Client: My target is a putative DNA-binding WGR domain protein from Nonomuraea, possibly just one domain of it: MQTKAMGMELTFTDDKSNKFYRVIIVRGAVIVLFGPNNGRSRGQAKVHPYPQANANALINAARDLATAKERKGYTISRDLVTFLVESVDVLSCTDGDKDRKDAAITRIVTQFLDASTSAGTSPAGTTPAA

The starting design is a 69-residue minibinder: SERYRRARSRYSERDVRLVVRYKRGEVPFEDLTLGERFLVHYLIAFDPDFSDEAVEEYARRDREEAAAQ

A model of the two together, with the target as the first chain:
């Protein structure tokens, strides 16, 4: 069973740093991933659970995280995209078992990167849904 | 309408108008702040009160109010 998610990525690059920050919204959580922008896919993850949160709480949390990075000089490198994830991975991304949690997060971010890459294969850029 | 009242119970008039203008192509994506980008994408993708039909209803409501002034 699949459910919807949204995600984006910002990067900061200067003469000393090249790093990314990914923000992913799933049902019941905001997942952030960050690390050096060196071709590795996942990065270090932090999960903010919102188990009864309405849409506003999720949107506001993700916006605040991304806006804080933008104010620090990060720029959008993967524009906001909507994609599908497995419902079991959404449940598992807050699991107390570290291996199940990390595996779920890795699958979610892989789906984000795949969706973002597919949206960006056109040189003319990709518009948001409708 | 009941749909509009329901949307306004959760979002301000400014936010509703922003989503309507964005979905109709009246505001370029690059002109939105990051917070506005999250808002419009989420509502268009996930909220049934911002379906294509709903957005056209709200746009018509705005035009009728402007014409009555």
């Amino acid at each position: 069973m699949q459910t919807k998610a949204m995600g984006m990525e910002l990067t900061f690059t200067d003469d000393k740093s090249n790093k990314f920050y990914r923000v992913i919204i799933v049902r019941g959580a905001v997942i952030v991933l960050f690390g050096p922008n060196n071709g590795r896919s996942r990065g270090q993850a932090k999960v903010h659970p919102y188990p009864q949160a309405n849409a506003n709480a999720l949107i506001n949390a993700a916006r605040d995280l991304a806006t804080a990075k933008e104010r620090k000089g990060y720029t959008i490198s993967r524009d906001l995209v909507t994609f599908l994830v497995e419902s079991v991975d959404v449940l598992s991304c807050t699991d107390g078992d570290k291996d199940r949690k990390d595996a779920a997060i890795t699958r979610i971010v892989t789906q984000f990167l795949d969706a973002s890459t597919s949206a960006g294969t056109s040189p003319a850029g990709t518009t948001p849904a409708a | 309408s009941e749909r509009y009242r329901r949307a306004r119970s959760r979002y301000s008039e400014r936010d509703v108008r922003l989503v309507v203008r964005y979905k109709r192509g009246e505001v370029p994506f690059e002109d939105l702040t990051l917070g506005e980008r999250f808002l419009v994408h989420y509502l268009i993708a996930f909220d049934p009160d911002f379906s294509d039909e709903a957005v056209e209803e709200y746009a018509r409501r705005d035009r009728e109010e402007a014409a009555a002034q």

How does it sit on the target?

Consultant: The predictions cannot place it reliably. All structures and binding outcomes here are computational estimates, and none has been measured. Each mutant is compared with the template, meaning the best design so far, beginning with this one.

Client: What happens with Y11F in a binder loop and A45E in helix 3?

Consultant: Predicted affinity is about the same, so the template stays. One substitution removes a hydroxyl and the other adds a negative charge, but neither design is placed well enough to assign contacts.

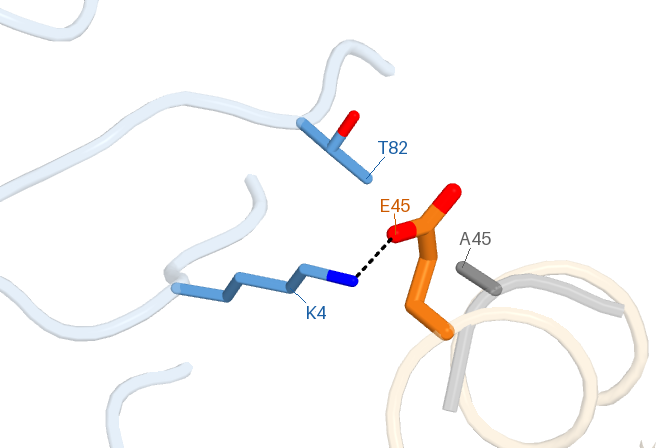
Binder substitution A45E, with the old side chain gray, the new one orange and target residues K4 and T82 blue. Here and below, any dashes link polar atoms that lie close in one sampled model; a bond that most other predictions lack is treated as absent in the text.

Client: And K23R in helix 2, with F29A in a loop?

Consultant: The modelled interaction is essentially unchanged, and neither is kept. Arginine preserves the positive charge, while alanine removes an aromatic ring. Neither new residue finds a consistent partner on the target.

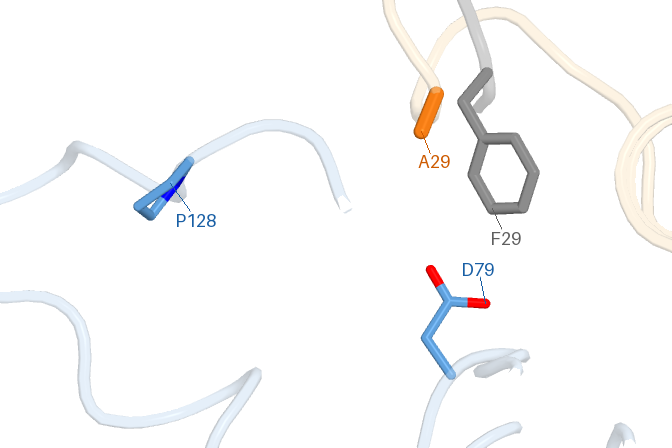
F29A is shown with target residues D79 and P128.

Client: What about L18V in helix 2 and F46N in helix 3?

Consultant: This mutant is a poorer predicted binder and is dropped. Both substitutions reduce hydrophobic surface and introduce residues less favorable to helices. That might matter, but without a reliable placement, contacts cannot explain the loss.

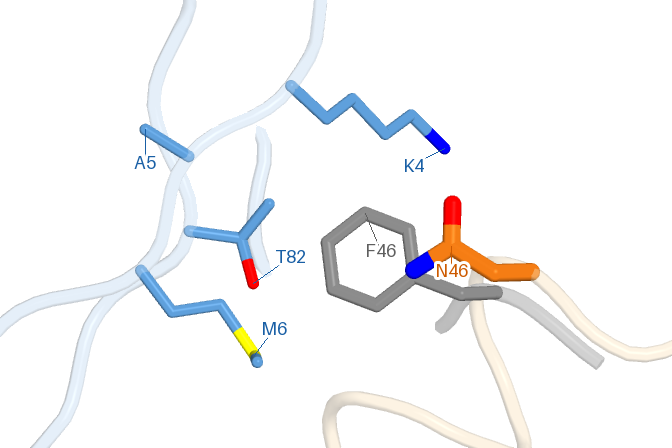
F46N appears with target residues K4, A5, M6 and T82.

Client: How does F38L, in helix 3, fare alone?

Consultant: Predicted affinity holds about level, and the template remains. Exchanging the ring for leucine still leaves the binder's position on the target unresolved.

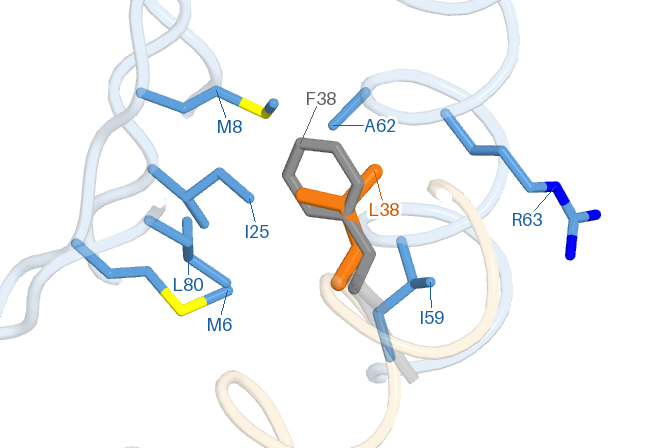
F38L is drawn with target residues including M8, I59, A62 and R63.

Client: What about L34A with F38I, both in helix 3?

Consultant: They bring a large predicted gain, and this mutant becomes the template. The binder now has a defined position. Its A34 rests against target strand residues M8 and I76 and makes a backbone hydrogen bond with target E70. Its I38 meets target M8 and the helix residues I59 and A62.

Compact hydrophobic side chains plausibly let helix 3 settle where the target's strands and helix meet. Leucine at 38 was not enough, but isoleucine arrives together with A34, so neither substitution can take sole credit.

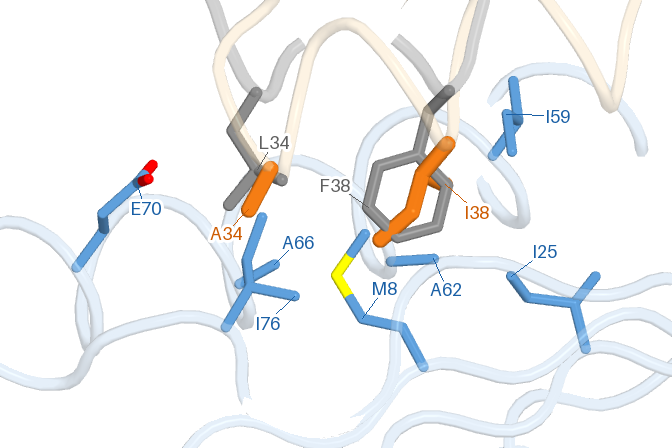
F38I and L34A are shown with target residues including M8, I59, A62, E70 and I76.

Client: What does R10W do in helix 1?

Consultant: It is predicted to stabilize the complex greatly and joins the template. The arginine leans only on target N56. Tryptophan covers target N54, N56 and A57 and adds a backbone hydrogen bond with N60. Elsewhere, binder L39 gains contact with target R63. This gain belongs to one substitution, probably because the broad ring covers more surface at the start of the target helix.

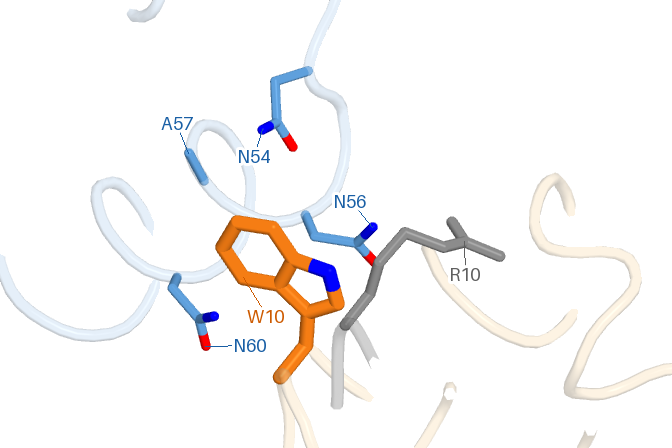
R10W appears with target residues N54, N56, A57 and N60.

Client: And F29N in the loop, with Y42L in helix 3?

Consultant: Predicted affinity is higher, and both are carried forward. Binder F29 lies against target L80 and G125, whereas N29 hydrogen-bonds to target D79. At binder position 42, leucine keeps tyrosine's contacts with target M6 and I59 but trades A55 for I25. Binder I38 also gains target R63, while both it and Y11 lose target I59. The new hydrogen bond, a closer hydrophobic fit or both could account for the gain.

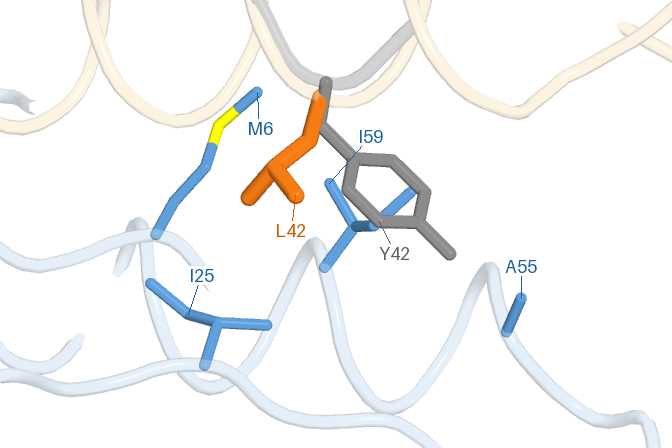
Y42L is drawn with target residues M6, I25, A55 and I59.

Client: What comes of L39M and F46S, both in helix 3?

Consultant: There is no appreciable predicted change, so the template stands. Binder M39 keeps leucine's contact with target R63 and adds I59, which binder L43 now meets too. Serine gives up F46's contact with target K4. These changes may offset each other, or each may matter little.

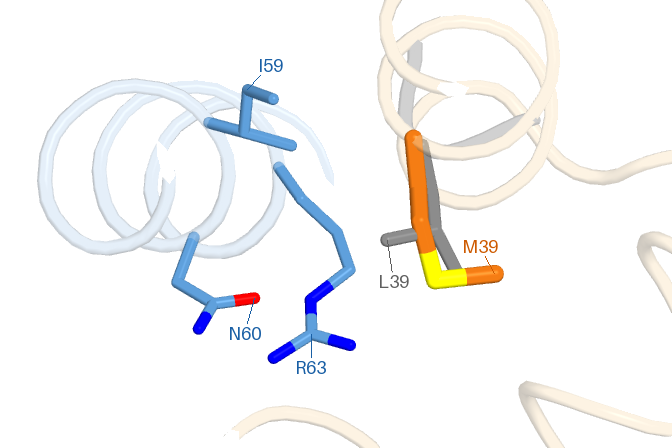
L39M is shown with target residues I59, N60 and R63.

Client: And L39V with F46H, at the same positions?

Consultant: The modelled interaction gets much weaker, and both are discarded. Like methionine, V39 touches target I59 and R63, while H46 meets target M6 in place of K4. Farther away, binder W10 loses target A57 and its backbone hydrogen bond with N60, and binder Y11 loses its hydrogen bond to target N56. The cost may lie in disturbing that part of the interface.

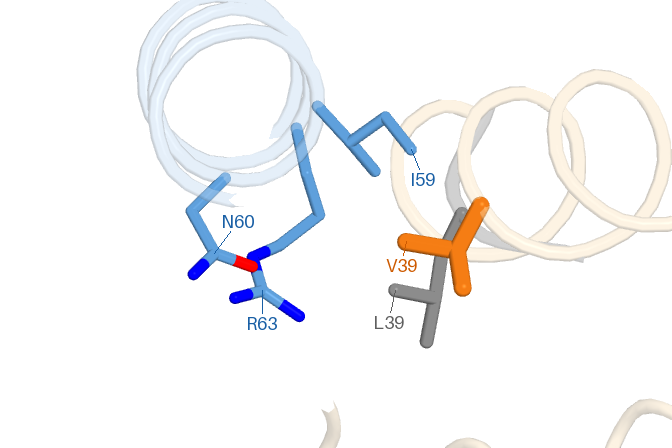
L39V appears with target residues I59, N60 and R63.

Client: How about G35E and L42I in helix 3?

Consultant: That is a large predicted loss, leaving the template unchanged. Binder G35 only grazes target R63, A66, T67 and E70. Glutamate forms a salt bridge with R63, but the binder shifts, and its Y11 and R37 lose their contacts with target N60 and M8, respectively. Binder I42 also misses target I25. There may be little room for a side chain at 35, and a new salt bridge need not repay what is lost elsewhere.

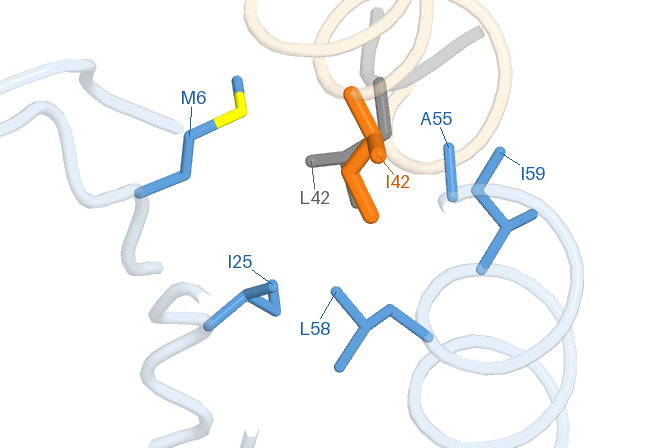
L42I is drawn with target residues M6, I25, A55, L58 and I59.

Client: What if those positions take G35W and L42Y?

Consultant: Predicted affinity is far lower, and the mutant is set aside. The binder no longer has a reliable placement. Earlier templates sit in a defined position with Y42, so I suspect the tryptophan, which puts a bulky ring where glycine lies close to the target helix. The pairing leaves that unproven.

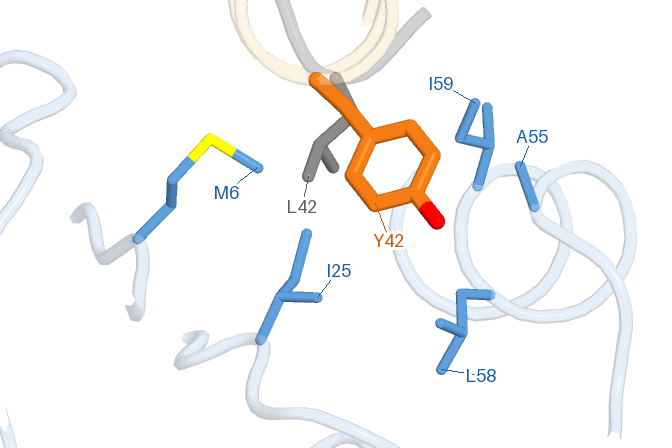
L42Y is shown with target residues M6, I25, A55, L58 and I59.

Client: What about D15N in helix 2, with F46V?

Consultant: They are predicted to destabilize the complex markedly, so neither stays. Binder D15 forms a salt bridge with target R63, which neutral asparagine merely brushes. Binder V46 loses target K4 and only skims I59. Binder W10 also loses target N56, A57 and the hydrogen bond with N60. Removing the charge pair is a plausible cause, although valine may contribute.

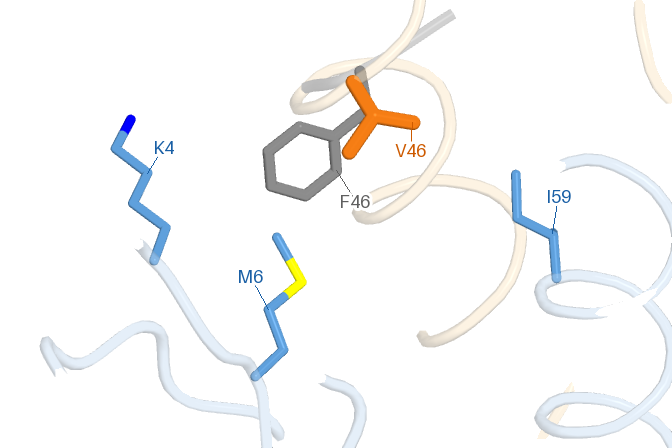
F46V appears with target residues K4, M6 and I59.

Client: How do L39I and L42F fare together?

Consultant: They make a much poorer predicted binder, and the template holds. Binder I39 keeps target R63 and adds I59, while F42 keeps target M6 and I59 but loses I25. Binder I38 and F46 even gain target I59 and M6, respectively. Shape may matter more than added contact here: a rigid ring at 42, or branching near the backbone at 39, could fit less well than leucine.

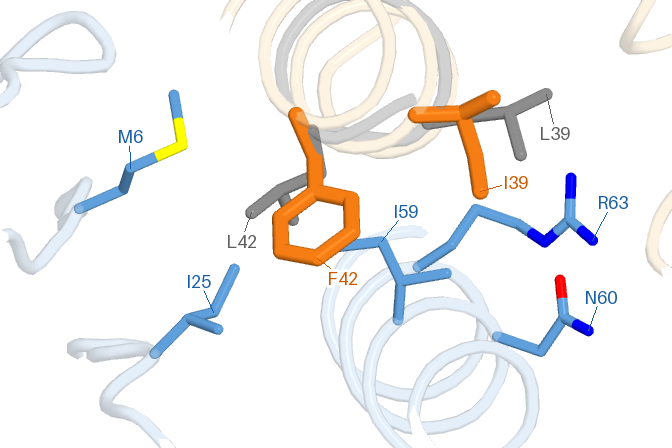
L42F and L39I are drawn with target residues M6, I25, I59, N60 and R63.

Client: And Y11W in the loop, with L43F in helix 3?

Consultant: Predicted affinity falls sharply, and neither is adopted. Binder W11 retains tyrosine's hydrogen bond to target N56 and its contacts with N56 and N60, and adds I59. Binder F43, like the leucine it replaces, hardly reaches the target. Binder L39 loses target R63, which could reflect crowding by the larger rings, but the contacts do not fully explain so large a drop.

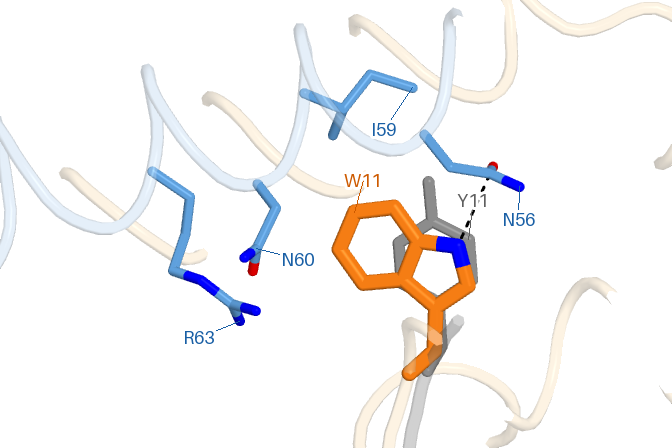
Y11W is shown with target residues N56, I59, N60 and R63.

Client: What happens with I38A and F46L?

Consultant: The modelled interaction becomes far weaker, so the template is retained. Alanine loses I38's contacts with target M8, A62 and R63, and L46 has no lasting partner in place of target K4. The binder shifts, with W10 losing its hydrogen bond to target N60, Y11 its contact with N60, and A34 its contact with target M8. Since an earlier mutant tolerates losing the K4 contact, removing the hydrophobic bulk at 38 is the likelier cause.

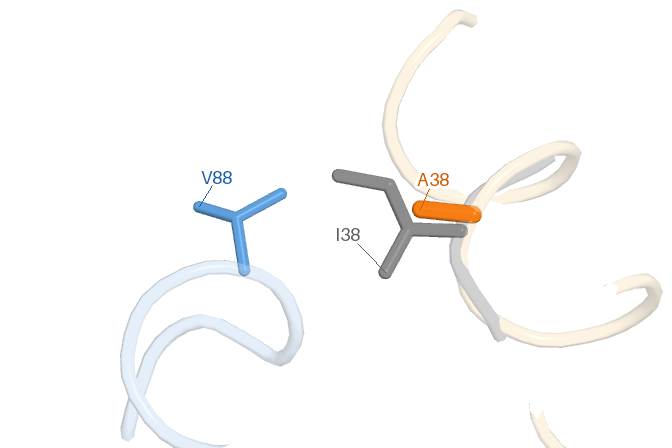
I38A is shown with target residue V88, with the old binder superimposed on the new placement.

Client: What about N29G with L42V?

Consultant: The result is a predicted loss, and neither is kept. Glycine removes the hydrogen bond to target D79. The shorter valine keeps target M6 and I59 but misses I25, although binder F46 gains M6. Either missing interaction could be responsible.

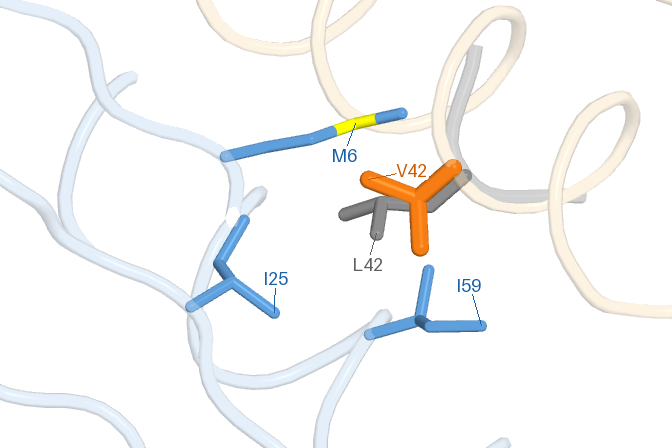
L42V appears with target residues M6, I25 and I59.

Client: Which design comes out best overall?

Consultant: The template carrying R10W, F29N, L34A, F38I and Y42L. It is a far better predicted binder than the starting design, with a confidently modelled interface. Its sequence is: SERYRRARSWYSERDVRLVVRYKRGEVPNEDLTAGERILVHLLIAFDPDFSDEAVEEYARRDREEAAAQ

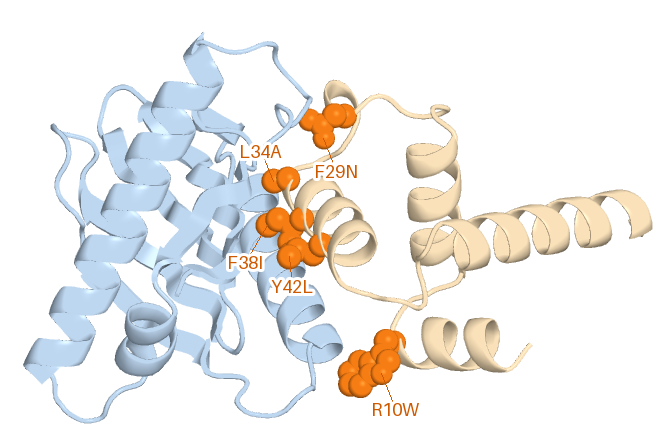
The whole final complex, with the target pale blue, the binder pale orange and side chains that differ from the start as orange spheres.

Client: So what does this target want from a binder?

Consultant: The predictions favor a helix presenting compact hydrophobic side chains: alanine at 34 against target M8 and I76, isoleucine at 38 against M8, A62 and R63, and leucine at 42 against M6, I25 and I59. Of the residues tried at 42, only leucine reaches I25. Alongside, they favor binder W10 and Y11 for aromatic contact and hydrogen bonds around target N56 and N60.

Polar partners complete the modelled interface. Binder D15 pairs with target R63, which binder L39 also touches. Target D79 takes a hydrogen bond from binder N29 and a salt bridge from R37, which also lies against target M8 and I76. Binder H41 and F46 rest on target L80 and K4, respectively.

The predictions argue against large side chains at 35, shrinking 38, neutralizing 15, replacing leucine at 42, valine or isoleucine at 39, and enlarging 11 and 43 together. These cautions come from paired substitutions, so individual blame is uncertain. Overall, the predictions favor keeping the hydrophobic helix face and the aromatic pair seated together over adding a contact at their expense.